# Fitting a minibinder around a tryptophan in an ASCH domain

A tryptophan sits on one of the helices of this target, an ASCH domain-containing protein from Chitinophagaceae, in a site that mixes aromatic rings with acidic and basic side chains. A helical minibinder of 71 residues faces it. All structures and binding effects described here come from computation, and none has been measured.

Target sequence: MKALSLLQPWASLVVLGHKRFECRGWRTTHRGPLLIHASARRPTRREKFYFETAPHFERFITDMDHLPYGALIGQVTLVDIYPTEWLVPQHMDEFAGMQWPQELAFDDYSAGRYAWQFEEARALPAWLPVKGTLGLWEYGGQVD

Starting binder: NIEEFIKEAEKALDEVMEETKGMPDEERIDKVFDEILKIAFEAAEYKSEKLIEIISYVIMVGIKSLYDELF

Modelled complex:
Amino acid sequence: MKALSLLQPWASLVVLGHKRFECRGWRTTHRGPLLIHASARRPTRREKFYFETAPHFERFITDMDHLPYGALIGQVTLVDIYPTEWLVPQHMDEFAGMQWPQELAFDDYSAGRYAWQFEEARALPAWLPVKGTLGLWEYGGQVD
Amino acid sequence: NIEEFIKEAEKALDEVMEETKGMPDEERIDKVFDEILKIAFEAAEYKSEKLIEIISYVIMVGIKSLYDELF
Repeated sequence: MKALSLLQPWASLVVLGHKRFECRGWRTTHRGPLLIHASARRPTRREKFYFETAPHFERFITDMDHLPYGALIGQVTLVDIYPTEWLVPQHMDEFAGMQWPQELAFDDYSAGRYAWQFEEARALPAWLPVKGTLGLWEYGGQVD
Repeated sequence: NIEEFIKEAEKALDEVMEETKGMPDEERIDKVFDEILKIAFEAAEYKSEKLIEIISYVIMVGIKSLYDELF
């Protein structure tokens, strides 16, 4: 199954369904199941304080130390990919029900990037410790 | 005074990006992120919504996008 690595707290925001778009400087032809991997990089003290108190993040991030790191943590469905400049502002109404102020706070929508739309976000029953790799990578083990 | 803060913040970011060039990626990420967050906390003392908005954008570009480019 394809997997994508994200820094915390963004990895947890995705698998909990609070972050529906992931922006990257690159795109893929892959659609469908996508495993979400939390990077092994741990936050500094200043980062923990910021994410635990910053607008939008603080609603969901209360303890950076208890987030999973260096593990597969959940799964989404990758439904489509849009150029960021096409999505904002021209098509915000087409995604009615999205928390757009929150989505804009959770990523870099600068022109020349790509917004990967996620649906059906779910956490794994148990986190699977594994080293991530660059880009879109393949996990051959069992996730259930 | 806010304009002067923004100019000094931009200079500090440019300096850390240049000073960390060629470092191992994990070390560079830590140093750049730390500098960005120092600036964000200093900016918060101005209690300006516009400055907070600008800093939120800088954090997203400097932290998430830099990490995404390295991974």

The binder's second helix runs past the target's Arg41, Arg46 and Tyr50, while its third covers Trp10 and the stretch from Phe106 to Asp108. Each variant is built on the working design, the best so far, and compared with it. Substitutions always refer to the binder.

## Phe33Met/Phe41Lys/Tyr67Asn

What happens when three aromatic side chains go at once? Predicted binding is reduced, and the binder has no reliable placement. Phe33 had rested against the target's Leu7, Arg41 and Glu47, Phe41 against Arg46, Phe49 and Tyr50, and Tyr67 against Leu7, with a hydrogen bond to Ser39. Lost packing is a plausible cause, though no single substitution can be blamed.

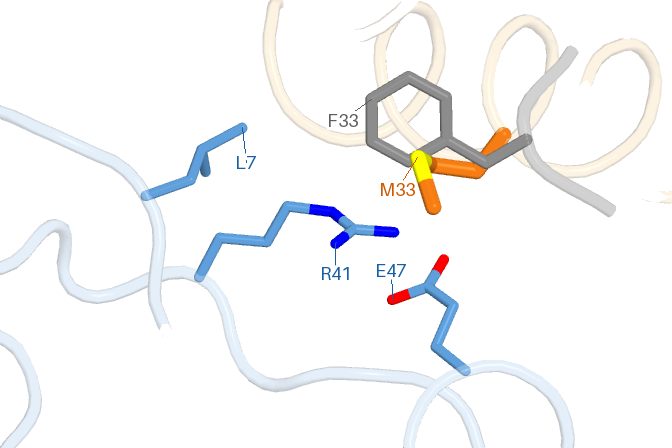
Phe33Met beside the target's Leu7, Arg41 and Glu47, with the old side chain gray, the new one orange and target residues blue. Each close-up shows one of several predicted models, with close polar atoms joined by dashes; the text goes by what most predictions agree on, which may be fewer bonds.

## Asp30Glu/Ile63Arg/Lys64Arg

How do a longer acid and two arginines fare? Predicted binding improves greatly, and this becomes the working design. The binder shifts on the target. Ile63 had simply touched Trp10; Arg63 keeps that contact and, despite the nearby Lys19, takes over the salt bridges that Lys64 made to the target's Glu22 and Asp107. Arg64 now pairs with Asp108, hydrogen-bonds to Ser110 and lies against Arg113. On the second helix, Glu30 retains the bridge to the target's Arg41 and adds packing.

Arginine probably suits position 63 because it can lie along a ring while reaching acids, but the gain belongs to the three substitutions together.

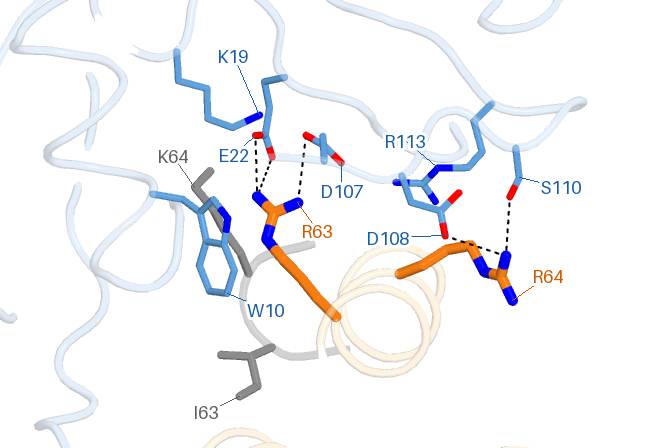
Ile63Arg and Lys64Arg among the target's Trp10, Glu22, Asp107 and Asp108, with the old binder laid onto the new pose.

## Met60Glu

Can an acid replace the methionine on the third helix? The modelled interface deteriorates sharply, leaving no trustworthy pose. Met60 lies against the target's Phe106, Asp107 and Asp108. Glutamate would bring a negative charge to two aspartates and offer less to the aromatic ring, which likely explains the loss.

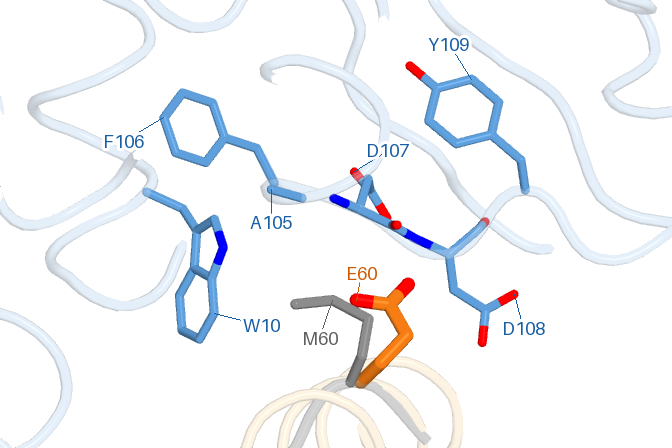
Met60Glu near the target's Phe106, Asp107 and Asp108, with the variant laid onto the earlier pose.

## Leu37Phe/Ser56Ile/Asp68Glu

What do three larger side chains bring? Predicted binding is greatly reduced. Phe37 extends leucine's contacts with the target's Arg46 and Glu47 to Tyr50 and Phe51. However, Ile56 trades serine's hydrogen bond to Tyr50 for contact with Ala105, and Glu68 loses aspartate's bonds to Arg113 and the Gly25 backbone. The lost polar links may outweigh the added packing.

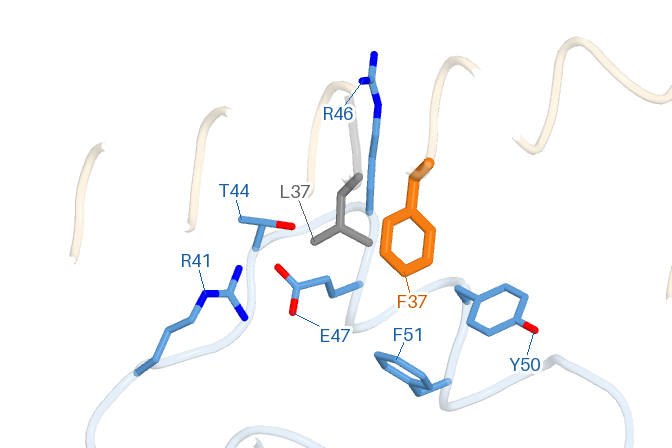
Leu37Phe with the target's Arg46, Glu47, Tyr50 and Phe51.

## Ile29Met

Does a longer, more flexible side chain matter at position 29? Predicted binding is essentially unchanged, so the substitution is not kept. Ile29 only grazes the target's Leu7 and Arg41, whereas Met29 settles against Leu134. Other contacts come and go, apparently with little net effect.

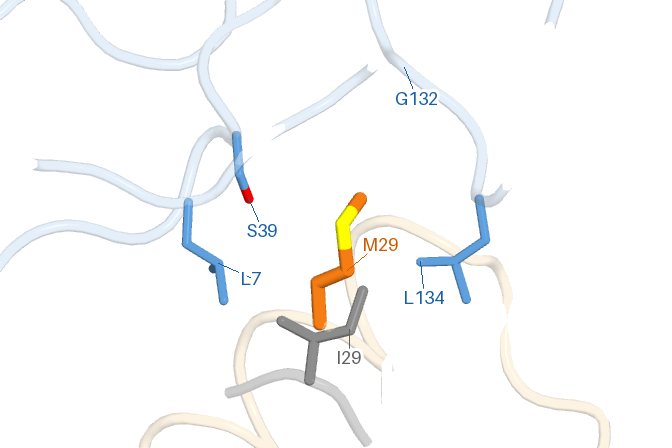
Ile29Met near the target's Leu7 and Leu134.

## Leu37Glu

What if position 37 carries a charge? The modelled interface improves, and Glu37 joins the working design. Leucine had leaned on the target's Arg46 and Glu47. Glutamate still touches Glu47, but also forms a salt bridge with Arg46 and a hydrogen bond to Thr44, so it seems to make better use of this polar patch. Elsewhere, the binder's Asp25 gains a hydrogen bond to the target's Leu134 backbone, and Glu26 exchanges Lys131 for Ser39.

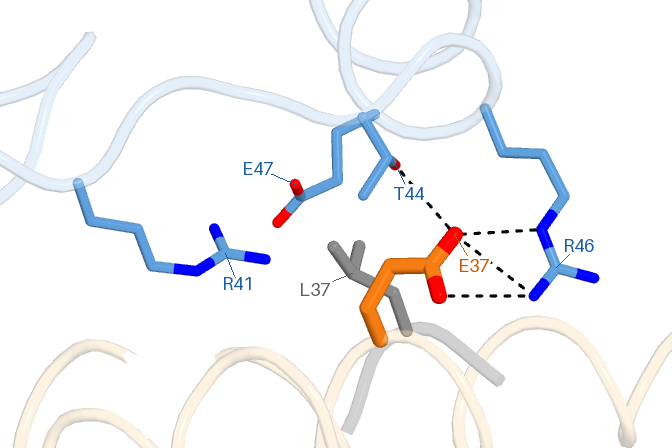
Leu37Glu with the target's Thr44, Arg46 and Glu47.

## Met60Glu

How does this substitution behave with Glu37 in place? Predicted binding again falls steeply, with no dependable pose. Met60 still covers the target's Phe106, Asp107 and Asp108, so the same charge repulsion probably applies.

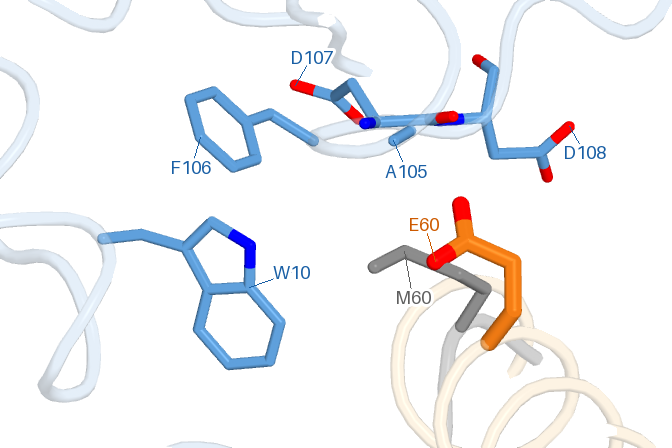
Met60Glu beside the target's Trp10, Phe106, Asp107 and Asp108.

## Ile52Thr

Can a residue at the rim become smaller and more polar? Predicted binding is much reduced. Ile52 merely brushes the target's Tyr50 and Pro55, and Thr52 still brushes Tyr50, which hardly explains so large a drop. Distant contacts made by the binder's Asp25 and Glu26 also disappear, hinting at an effect on how the helices sit.

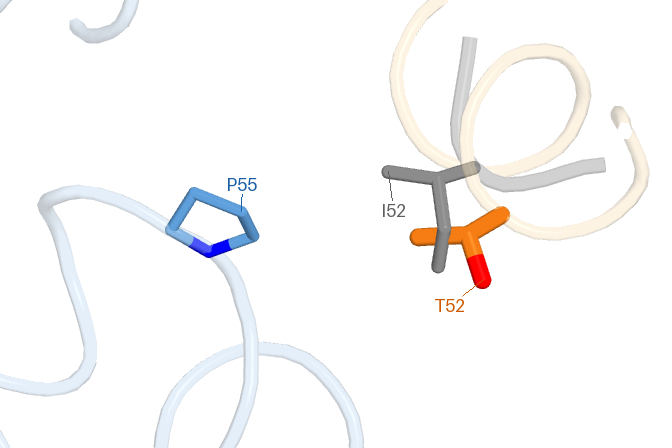
Ile52Thr near the target's Pro55.

## Glu37Leu/Ile52Thr/Met60Glu

What comes of restoring leucine alongside these two substitutions? The modelled interface deteriorates severely, and the binder's position becomes uncertain. Leu37 cannot make glutamate's polar bonds to the target's Thr44 and Arg46, and each of the other two substitutions was already costly alone.

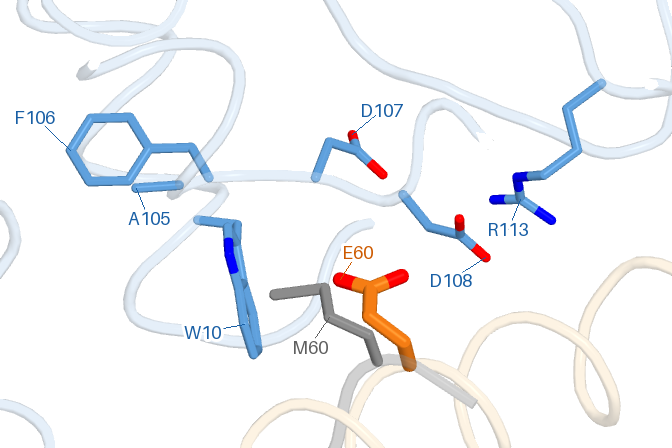
Met60Glu with the target's Phe106, Asp107, Asp108 and Arg113.

## Phe71Tyr

Is there room for a hydroxyl on the binder's terminal ring? Predicted binding drops markedly. Phe71 rests on the target's Trp26, while Tyr71 only skims Trp26, Leu134 and Gly135. The hydroxyl may pull the ring out of its seat without finding a steady partner.

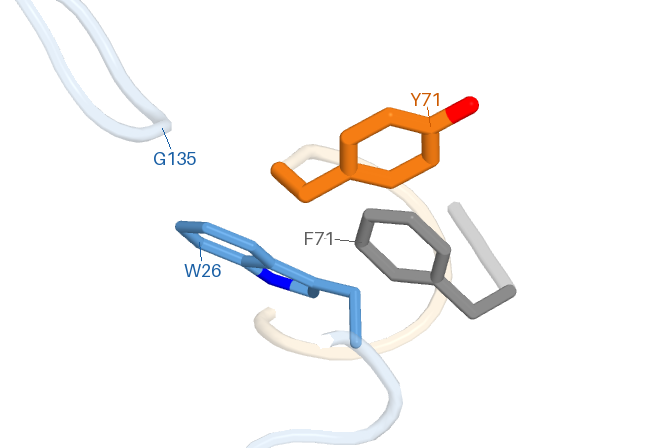
Phe71Tyr near the target's Trp26 and Gly135, with the old binder laid onto the new pose.

## Ala44Lys

Does a position with no stable target contact matter? Predicted binding is greatly reduced, and no convincing pose emerges. Contacts offer no explanation here. Lysine might crowd the binder's own helices or add unwelcome charge to the helix facing the target's arginines.

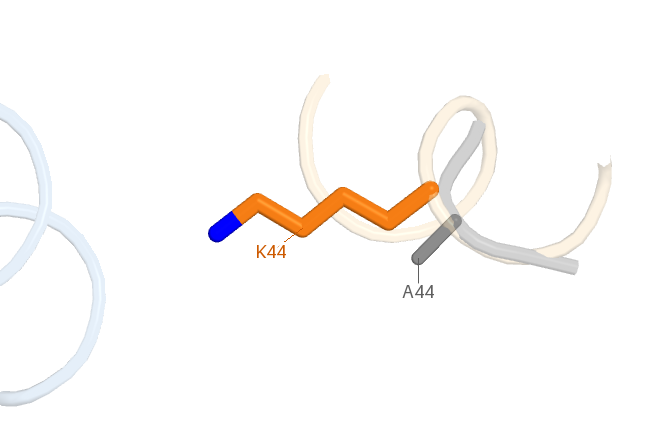
Ala44Lys laid onto the earlier pose, with no target residue close enough to draw.

## Leu70Ile

What does moving a branch point do? The modelled interface deteriorates. Leu70 sits against the target's Leu134, but Ile70 scarcely reaches it, and the binder's Asp25 loses its hold on the same loop. Leucine's shape appears to fit better.

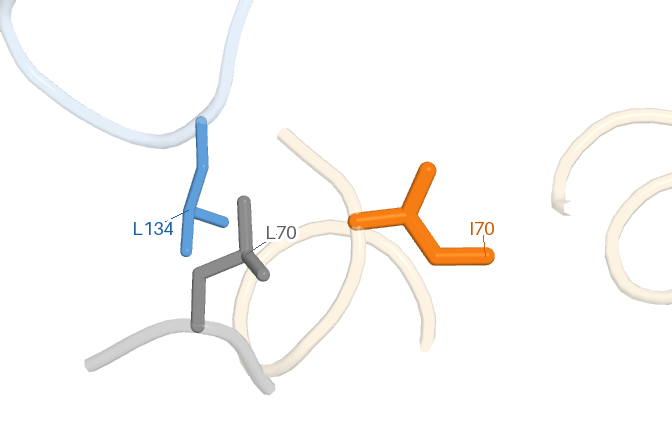
Leu70Ile beside the target's Leu134, with the old binder laid onto the new pose.

## Phe41Thr

Can a small polar residue stand in for this ring? Predicted binding stays about the same, and the working design keeps Phe41. The ring covers the target's Arg46, Glu47 and Tyr50, whereas threonine hydrogen-bonds to Arg46. That bond may offset the lost packing.

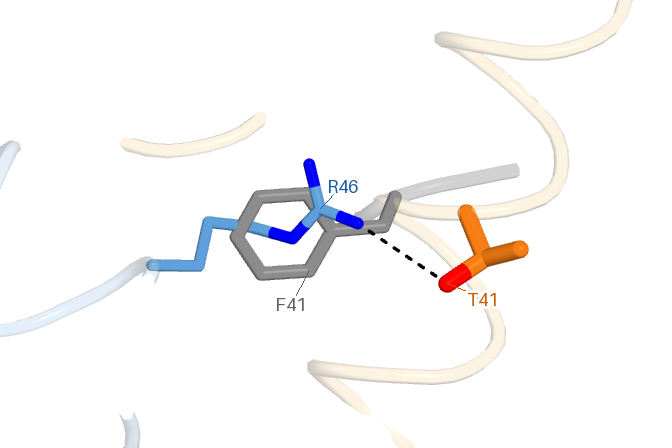
Phe41Thr beside the target's Arg46, with the old binder laid onto the new pose.

## Ile29Val/Ala44Lys/Met60Glu

How does a shorter residue 29 combine with two new charges? Predicted binding is far weaker, without a credible pose. Valine may loosen Ile29's present contacts with the target's Leu7 and Leu134, but Lys44 and Glu60 each abolish the pose alone, so little can be learned about it.

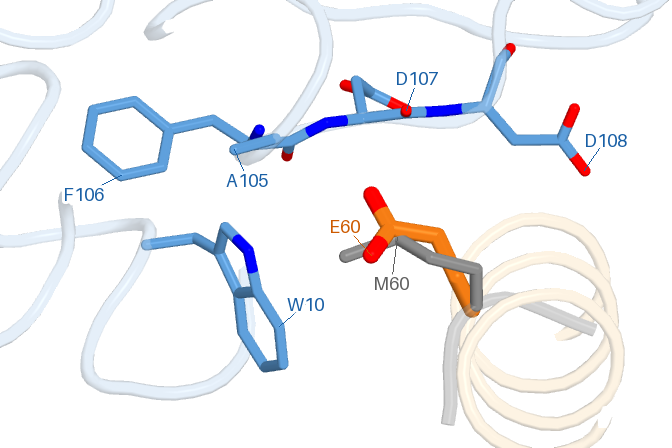
Met60Glu near the target's Trp10, Phe106, Asp107 and Asp108, with the variant laid onto the earlier pose.

## Glu26Tyr/Asp34Glu/Arg64Trp

Can two rings and a longer acid replace three charged residues? The modelled interface deteriorates heavily, and its geometry is no longer reliable. Glu26 had hydrogen-bonded to the target's Ser39 and Ala40 backbone, Asp34 had paired with Arg41, and Arg64 with Asp108. Tryptophan cannot form that salt bridge, though any of the three substitutions could contribute.

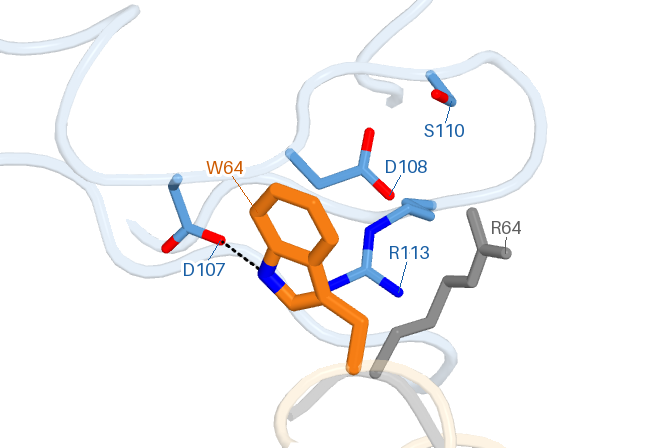
Arg64Trp with the target's Asp107, Asp108, Ser110 and Arg113.

## Ile29Leu/Phe41Asp/Arg64Lys

What about two conservative swaps and an acid at position 41? Predicted binding is sharply reduced, and the binder finds no settled placement. Asp41 would replace a ring with a negative charge near the target's Glu47, while lysine may not reproduce Arg64's bonds to both Asp108 and Ser110. Neither effect can be separated from Leu29's.

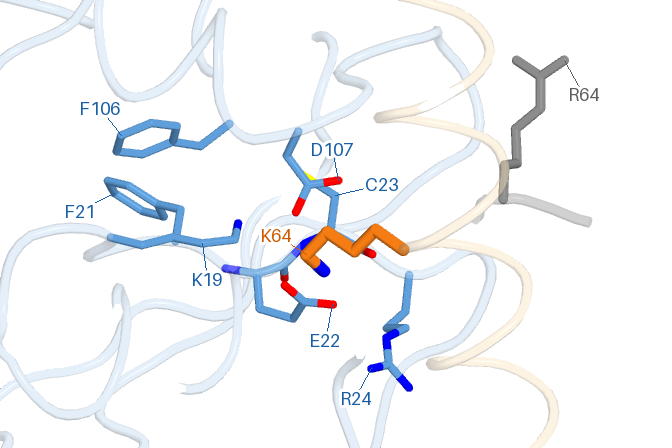
Arg64Lys near the target's Lys19, Glu22, Arg24 and Asp107, with the variant laid onto the earlier pose.

## Glu26Asp/Arg64Met/Phe71Leu

How does the binder respond to three smaller side chains? Predicted binding suffers a large loss, with no reliable pose. Asp26 may fall short of the target's Ser39, Met64 has no charge for Asp108, and Leu71 offers Trp26 no ring. Their separate costs are unknown.

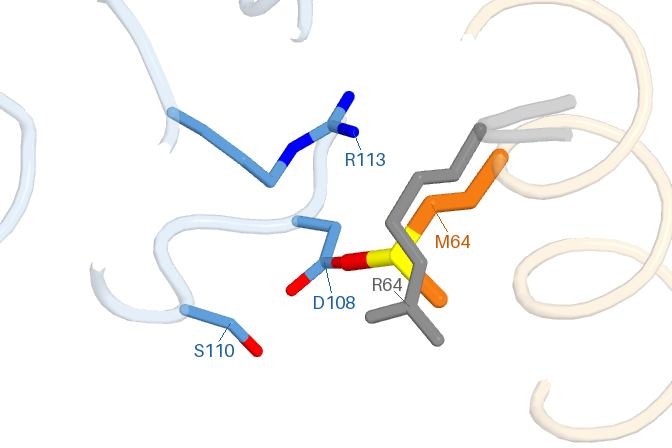
Arg64Met with the target's Asp108, Ser110 and Arg113.

## What this target wants from a binder

The best design carries Asp30Glu/Leu37Glu/Ile63Arg/Lys64Arg. Its predicted binding is far better than that of the start, and its interface is modelled with confidence.

Final binder: NIEEFIKEAEKALDEVMEETKGMPDEERIEKVFDEIEKIAFEAAEYKSEKLIEIISYVIMVGRRSLYDELF

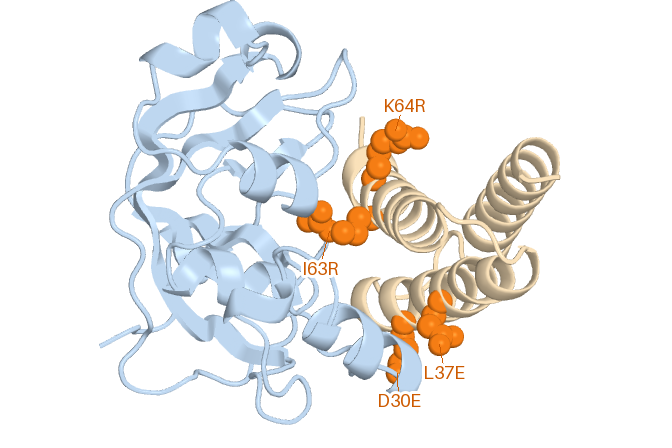
The whole final complex, with the target pale blue, the binder pale orange and side chains that differ from the start as orange spheres.

On the third helix, the predictions favor arginines at 63 and 64 facing the target's Glu22, Asp107 and Asp108, although they were only introduced together with Glu30. Beside them, uncharged Met60 covers Phe106, and Asp68 pairs with Arg113. On the second helix, acids meet the target's arginines: Asp34 pairs with Arg41, and Glu37, the one gain traced to a single substitution, pairs with Arg46.

Hydrophobic side chains complete the modelled interface, with the binder's Phe33 and Ile59 on the target's Trp10, Leu70 on Leu134 and Phe71 on Trp26. There is some freedom at 29, which accepts methionine, and at 41, which accepts threonine.

The predictions argue against an acid at 60, tyrosine at 71 and isoleucine at 70. They also disfavor lysine at 44 and threonine at 52, even though those positions make little or no contact with the target.